User: My target is a colicin immunity protein from Acinetobacter, with this sequence: MLRNIDKIVLDKLYFILENEIFDYRIVAKEAYLIRLDMDYLELSEDLQNLIDELIGMDTGEEGEFSLTKDEIIAKINSIENLR

My starting binder is a nanobody: QVQLVESGGGLVQPGGSLRLSCAASGFSDPGIIVFNMGWFRQAPGQGLEAVAAIFISSGRIYYADSVKGRFTISRDNSKNTLYLQMNSLRAEDTAVYYCAALVADRGGGGGLQEYWGQGTLVTVSS

This is the structural model for those sequences.
């Protein structure tokens, strides 16, 4: 179930992904900034899980834990299209 | 203070099994958020290789291709302990194995940090 706050955060994630070059470290940092927002706990569980997963991509030295840009977009679309 | 301590390494014959443990302390401190935990290894004269990881919220698991089907990562939610079950061990699995975690400490004023254990040696030899 998507609320207006969920849609605002999903739009922020799309904006982050519009960069010409996908950089998992930048995506992870931006996801962390979203999590610091007091509204994070009001987000749907699926969106909270995605945010925390994106934060976790910045582990190791070679991006071994990164999702691809396409995988992230697919997860976003799945969350939006559950309705 | 977050600390990670590995145990369970040792000498084992090819085809044998070992179970590594990583005891985490400080994960319950106020303001601590753990995003993932994982295992890395370093063979003598080689670089660091990611072996396996668990993402805490989503439950997503990563395995290196070299260990898929032989190693199983798991954790005990109640004790903040990470495990690596290593089966069908081969000589190329010989390495120091490190436990690592990506952690935020909002109470300490810091951002994201990687915490690492001191390592446990696994030797696979006849």
């Amino acid at each position: 179930m998507l609320r207006n706050i969920d849609k605002i955060v999903l739009d922020k994630l799309y904006f982050i992904l519009e960069n010409e070059i996908f950089d998992y470290r930048i995506v992870a940092k931006e996801a962390y900034l979203i999590r610091l927002d007091m509204d994070y706990l009001e987000l749907s569980e699926d969106l909270q899980n995605l945010i925390d997963e994106l934060i976790g991509m910045d582990t190791g030295e070679e991006g071994e834990f990164s999702l691809t840009k396409d995988e992230i977009i697919a997860k976003i679309n799945s969350i939006e299209n559950l309705r | 203070q977050v600390q990670l301590v590995e145990s369970g390494g040792g000498l084992v014959q090819p085809g044998g099994s070992l179970r590594l443990s990583c005891a985490a302390s400080g994960f319950s401190d106020p303001g601590i958020i753990v995003f993932n935990m994982g295992w890395f290894r370093q063979a003598p004269g080689q670089g660091l290789e990611a072996v396996a990881a668990i993402f805490i919220s989503s439950g997503r698991i990563y395995y290196a291709d070299s260990v898929k089907g032989r190693f199983t990562i798991s954790r005990d939610n109640s004790k903040n302990t990470l495990y690596l079950q290593m089966n069908s061990l081969r000589a190329e699995d010989t390495a120091v194995y490190y436990c690592a975690a990506l952690v935020a400490d909002r109470g300490g004023g810091g951002g994201l940090q990687e915490y690492w254990g001191q390592g446990t040696l696994v030797t696979v030899s006849s």

Where does it sit on the target?

Advisor: The site has a helical part, including target Tyr32, Arg35, Leu36, Asn49, Asp52, Glu53, Ile55 and Gly56, and a loop part, including Thr59, Glu64, Phe65 and Leu67. The nanobody meets it with all three CDR loops and some framework residues. Numbering is sequential along each chain, with no antibody scheme. Every structure and binding effect here comes from computation rather than measurement. Each mutant is built on and compared with the template, meaning the best design so far.

User: What does N36G + A104L do?

Advisor: It scores far below the starting template. Binder Asn36 originally hydrogen-bonds to target Thr59 and the Gly56 backbone, while binder Ala104 rests against target Tyr32. The mutant cannot be placed reliably on the target. Glycine has no side chain to make those bonds, but either swap could be responsible.

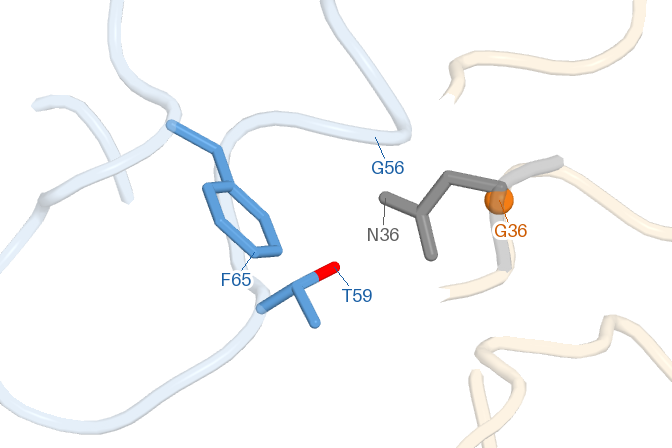
N36G laid onto the template's pose, with the old side chain gray, the new residue orange, and target Gly56, Thr59 and Phe65 blue. Only one of the repeated predictions is pictured each time, with dashes for its possible hydrogen bonds; some don't hold up in repeat predictions, and the text doesn't count them.

User: How about S58T + R106F?

Advisor: This is expected to be a stronger binder, and it becomes the template. In CDR3, Arg106 touches target Leu36 but sits near the similarly charged Arg35. Phenylalanine removes that repulsion and lies against target Tyr32, Arg35 and Leu36. In CDR2, Ser58 only grazes target Asn49 and Glu53, whereas threonine presses against both and hydrogen-bonds to Glu53. Nearby, binder Ser57 trades its bond to target Asp52 for one to the Asn49 backbone. Both swaps look helpful, and their shares cannot be separated.

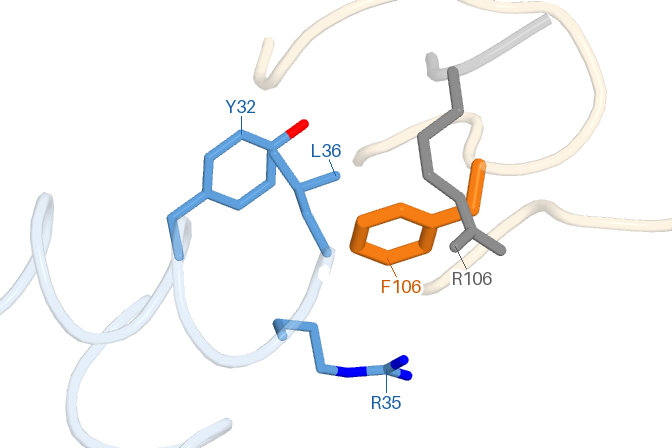
R106F with target Tyr32, Arg35 and Leu36.

User: And N36V + L112W?

Advisor: That mutant scores below the template. Binder Val36 touches target Gly56 and Thr59 without asparagine's hydrogen bonds. Binder Leu112 lies against target Tyr32 and Ile55; tryptophan keeps Tyr32 and reaches Ala28, Lys29 and Asp58, but leaves Ile55. The wider reach may not repay the lost bonds or the lost hydrophobic contact.

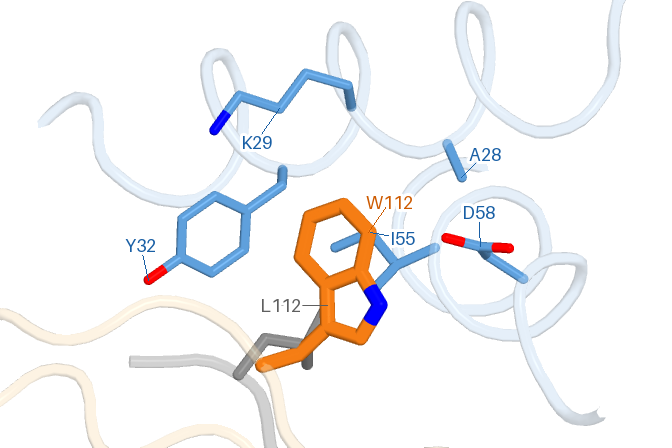
L112W with target Ala28, Lys29, Tyr32, Ile55 and Asp58.

User: What happens with F35H + S57R?

Advisor: A much weaker binder is expected. In the template, binder Phe35 in CDR1 covers target Asp52 and Ile55, and the small Ser57 bonds to the target's Asn49 backbone. The mutant has no dependable pose. A more polar ring at 35 or a bulky arginine at 57 could each disturb the fit.

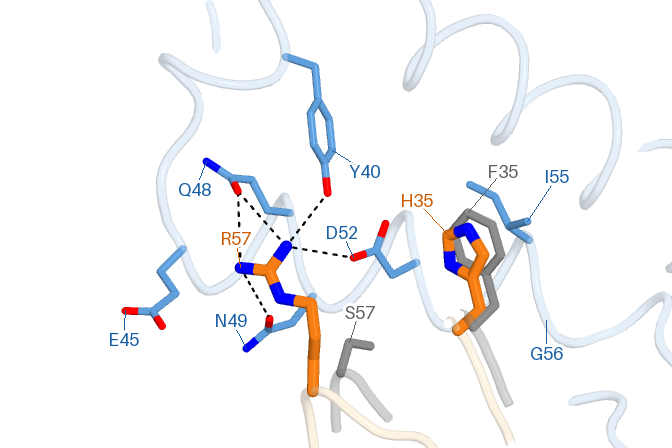
S57R and F35H with target residues including Asn49, Asp52 and Ile55.

User: What about I33V + G111E?

Advisor: It scores above the template and takes its place. Binder Ile33 in CDR1 leans on target Arg35, while the shorter valine only skims Arg35 and Asp52. Binder position 111 hardly meets target Tyr32 as either glycine or glutamate, so the direct contacts don't explain the gain. The neighbouring binder Gly110 does acquire a backbone hydrogen bond to Tyr32, which suggests that CDR3 settles differently.

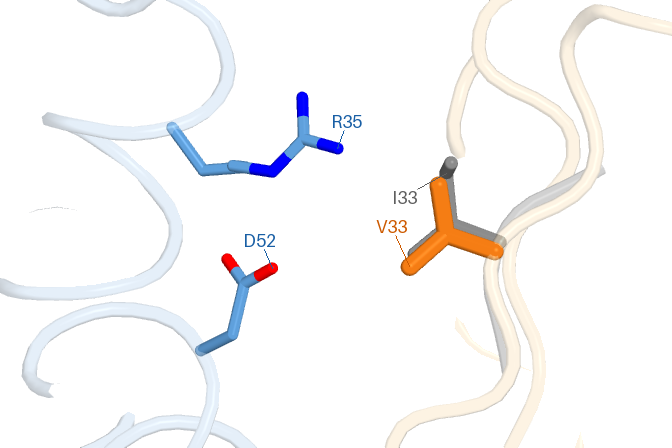
I33V with target Arg35 and Asp52.

User: What does F35H do alone?

Advisor: The mutant falls far below the template. Phenylalanine's contact with target Asp52 and Ile55 gives way to a complex too uncertain to interpret. This swap is therefore damaging by itself, perhaps because the smaller, more polar histidine is a poor partner for Ile55.

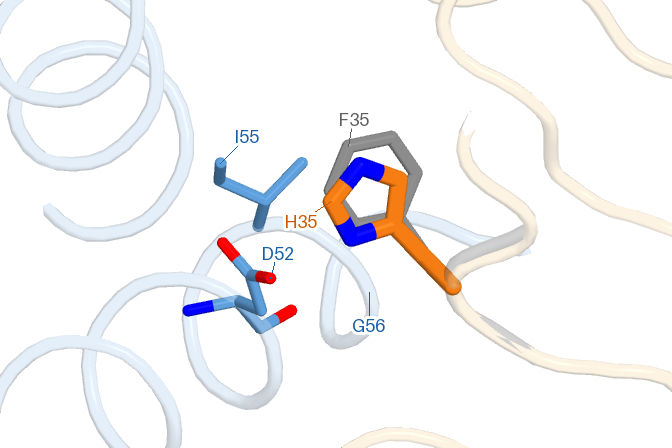
F35H laid onto the template's pose, with target Asp52, Ile55 and Gly56.

User: How does N36Y + G110Q fare?

Advisor: It is expected to be a weaker binder. Binder Tyr36 meets target Thr59 and Phe65 but lacks asparagine's bonds to Gly56 and Thr59. Binder Gln110 merely brushes target Tyr32, losing the backbone bond that glycine's flexibility may permit. Either loss could matter.

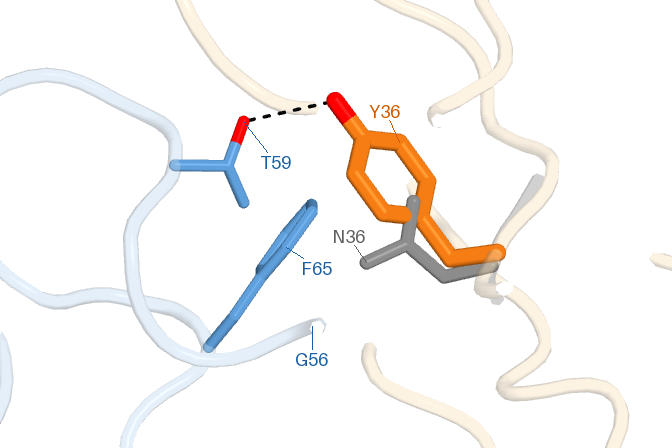
N36Y with target Gly56, Thr59 and Phe65.

User: And F55N?

Advisor: This scores far below the template. Binder Phe55 in CDR2 spans target Glu53, Gly56 and Phe65, and asparagine retains only Glu53. Binder Ser57 and Thr58 also lose their hydrogen bonds to the target. The ring probably fills the space over Gly56, which has no side chain, and steadies the rest of CDR2.

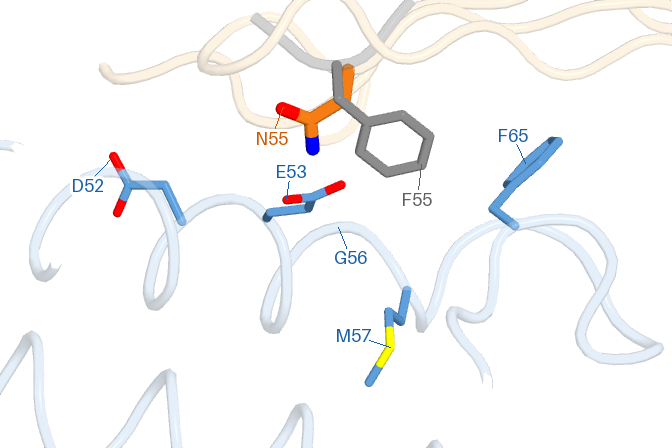
F55N with target residues including Glu53, Gly56 and Phe65.

User: What comes of T58S + E111G?

Advisor: Restoring these two starting residues gives a score below the template's. Binder Ser58 keeps the hydrogen bond to target Glu53 but, without threonine's methyl group, loses the close fit against Asn49 and Glu53. Binder position 111 remains marginal to target Tyr32, yet the bond from Gly110 disappears, as does the one from Ser57. Both template residues may help position their neighbours.

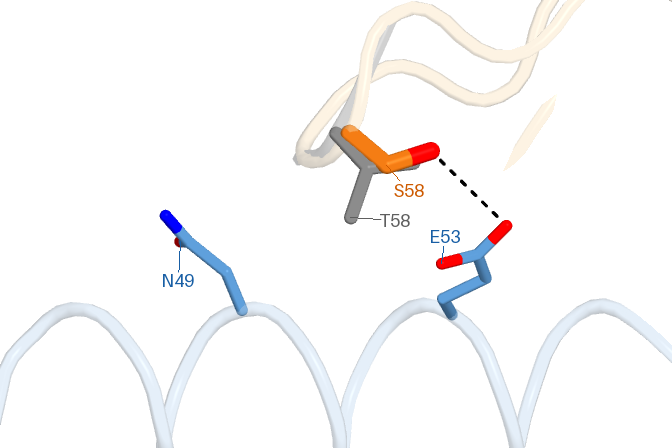
T58S with target Asn49 and Glu53.

User: How about F35M?

Advisor: It is expected to bind far more weakly. With binder Phe35 gone from target Asp52 and Ile55, no trustworthy arrangement emerges. Methionine is hydrophobic too, so the ring's flat, rigid shape seems to matter as well.

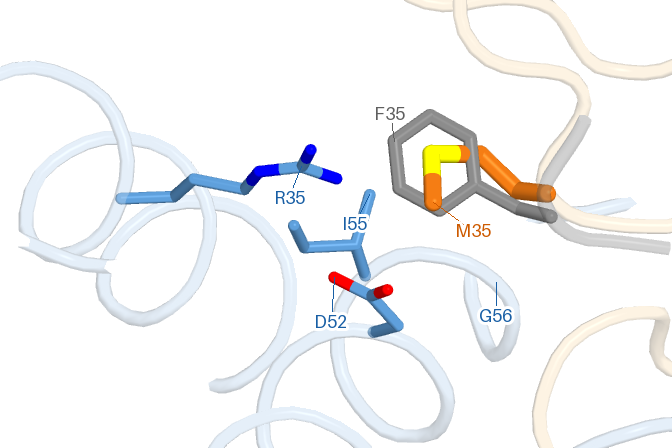
F35M with target Arg35, Asp52, Ile55 and Gly56.

User: What does F35L + E114P give?

Advisor: A score far below the template's. Leucine replaces the binder ring that covers target Asp52 and Ile55, while proline replaces a CDR3 glutamate that only skirts target Asp58, Thr59 and Gly60. The mutant's placement is unreliable. The missing ring is a plausible cause, though proline could also distort the loop.

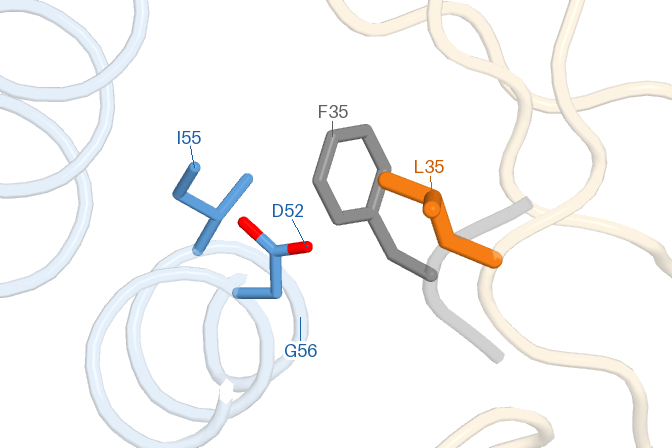
F35L laid onto the template's pose, with target Asp52, Ile55 and Gly56.

User: And R60N + L112D?

Advisor: The prediction is a much weaker binder, with no settled pose. Binder Arg60 in CDR2 forms a salt bridge with target Glu53, touches Leu67 and bonds to the Phe65 backbone; asparagine has neither its charge nor its reach. Aspartate at binder 112 puts a charge where leucine meets target Tyr32 and Ile55. Either change might be enough.

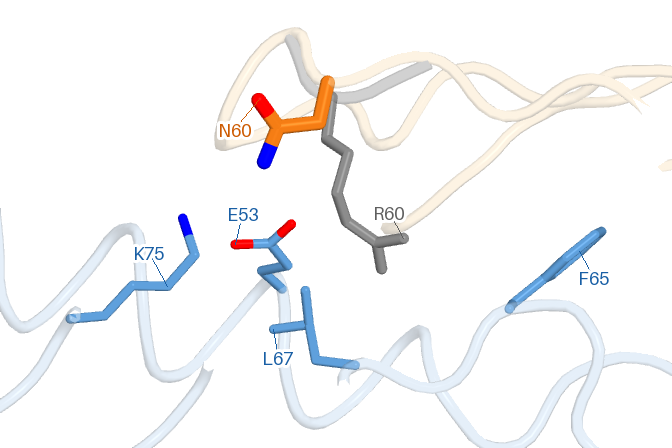
R60N laid onto the template's pose, with target Glu53, Phe65, Leu67 and Lys75.

User: What about F35D + F106R?

Advisor: This mutant scores far below the template, and its position on the target is unclear. Judging from the old contacts, binder Asp35 would face target Asp52, and binder Arg106 would return beside target Arg35. Each swap would thus exchange an aromatic contact for likely repulsion.

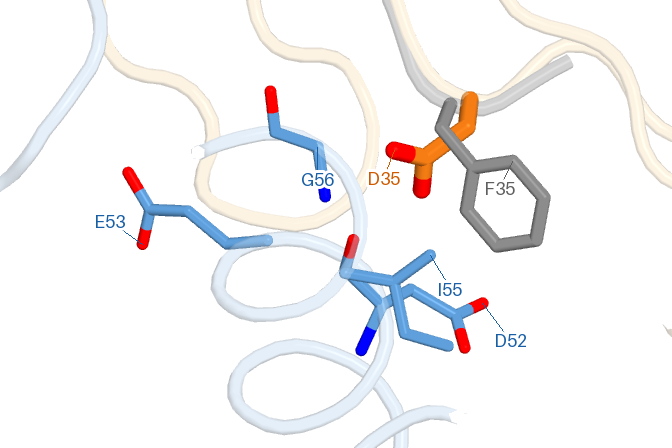
F35D laid onto the template's pose, with target Asp52, Glu53, Ile55 and Gly56.

User: How does F55L fare?

Advisor: Much weaker binding is expected. Leucine keeps phenylalanine's contacts with target Glu53 and Gly56 but misses Phe65. Binder Arg60 also loses its bond to the Phe65 backbone, and binder Thr58 its contact with target Asn49. As with asparagine, removing the ring appears to loosen CDR2 more widely.

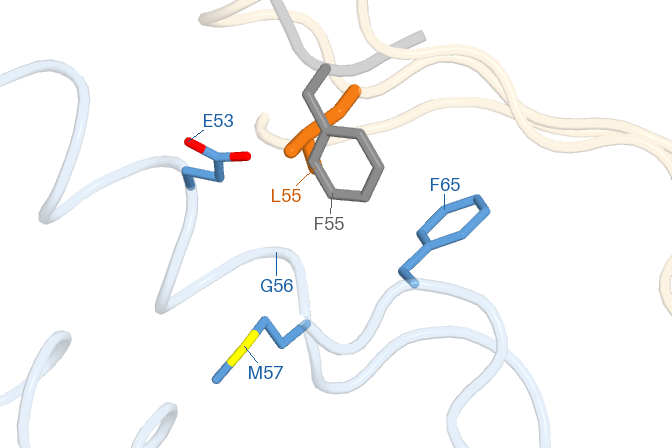
F55L with target Glu53, Gly56, Met57 and Phe65.

User: What happens with N36W?

Advisor: It scores above the template and is carried forward. Binder Trp36 in CDR1 gives up asparagine's bond to the target's Gly56 backbone, but still hydrogen-bonds to Thr59 and lies against Gly56, Thr59 and Phe65. Tryptophan offers a broad ring together with an NH donor, and that combination probably explains the gain. Valine and tyrosine make contact here without the Thr59 bond, although each comes with a second swap.

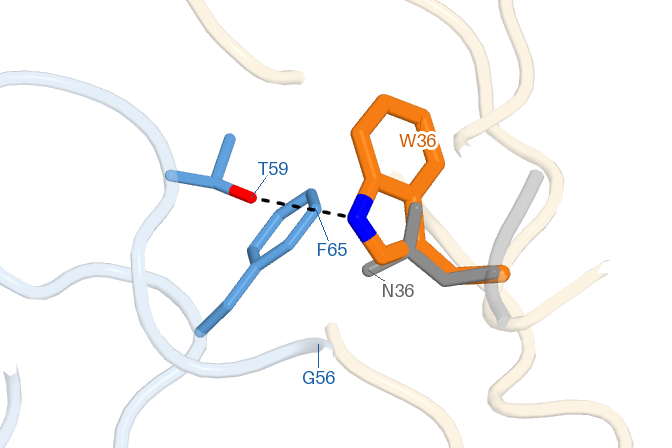
N36W with target Gly56, Thr59 and Phe65.

User: And F35L + T58S?

Advisor: The pair lands far below the new template. Binder Leu35 touches target Asp52 and Ile55 just as phenylalanine does, so its contacts alone don't explain the drop. Binder Ser58 keeps only the hydrogen bond to target Glu53. Elsewhere, binder Ser57 loses its bond to target Asn49 and binder Phe106 leaves target Tyr32, suggesting a looser fit overall.

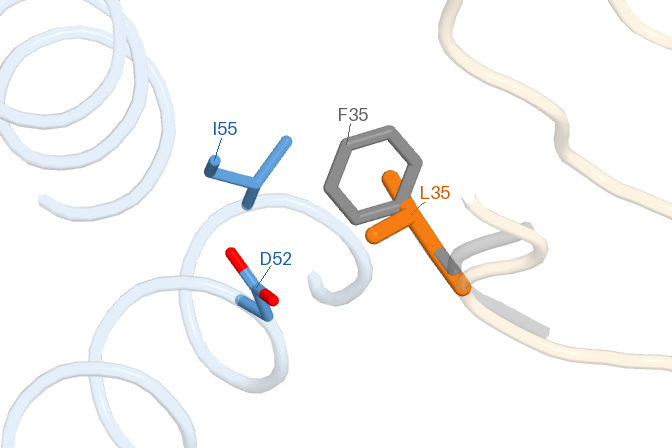
F35L with target Asp52 and Ile55.

User: What does F55M + L112M do?

Advisor: It is expected to be a far weaker binder. Binder Met55 retains target Glu53 and Phe65 but loses Gly56, while binder Met112 keeps leucine's partners, target Tyr32 and Ile55. That points toward position 55 without proving it: none of the replacements there reaches both Gly56 and Phe65.

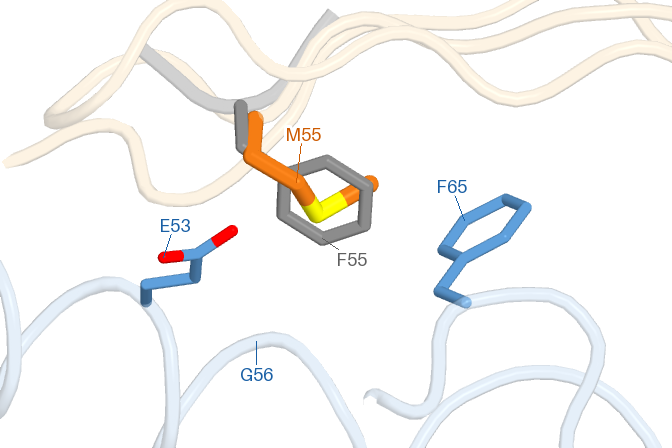
F55M with target Glu53, Gly56 and Phe65.

User: How about A104I?

Advisor: It scores below the template. Binder Ala104 in CDR3 has no consistent target contact at this stage. Isoleucine reaches target Tyr32, and binder Val33 gains contact with target Arg35, but binder Phe106 loses Tyr32. The larger side chain may displace a more useful partner for that tyrosine.

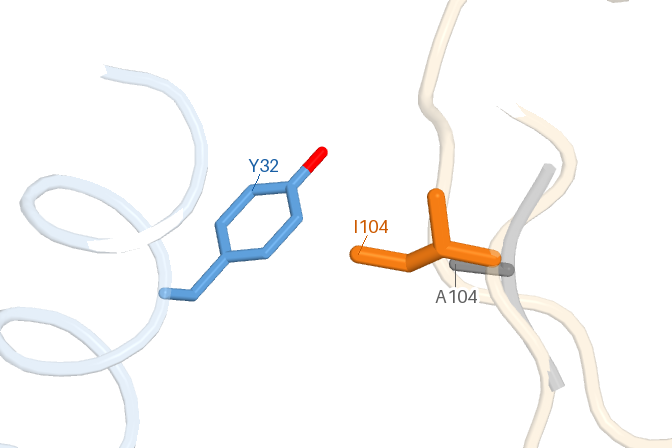
A104I with target Tyr32.

User: Which design is best overall?

Advisor: The one carrying I33V + N36W + S58T + R106F + G111E. It scores far above the start, and its interface is predicted with confidence.

Its sequence is: QVQLVESGGGLVQPGGSLRLSCAASGFSDPGIVVFWMGWFRQAPGQGLEAVAAIFISTGRIYYADSVKGRFTISRDNSKNTLYLQMNSLRAEDTAVYYCAALVADFGGGGELQEYWGQGTLVTVSS

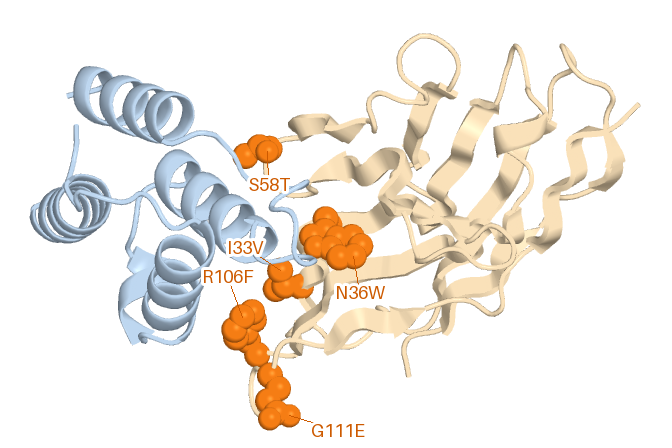
The whole final complex, with the target pale blue, the binder pale orange, and side chains that differ from the start as orange spheres.

User: What does this target want from a binder?

Advisor: The predictions favor an aromatic centre. Binder Phe35 covers target Asp52 and Ile55, binder Phe55 spans target Glu53, Gly56 and Phe65, and binder Trp36 adds a ring that also bonds to target Thr59. Single swaps support all three choices. Binder Phe40, Ala50, Ala53 and Tyr62 also surround target Phe65, but are untested.

Paired swaps give less certain support for the rest. Target Glu53 appears to suit a positive arginine at binder 60 and a threonine at 58, with a small hydrogen-bonding residue at 57 beside target Asn49. Around target Tyr32, the predictions favor binder Phe106, a hydrophobic Leu112 and a flexible Gly110.

They argue against smaller or more polar replacements for binder Phe35 and Phe55, and against losing the bond to target Thr59. They also disfavor extra bulk at binder 104 and, more tentatively, like charges facing target Arg35 or Asp52.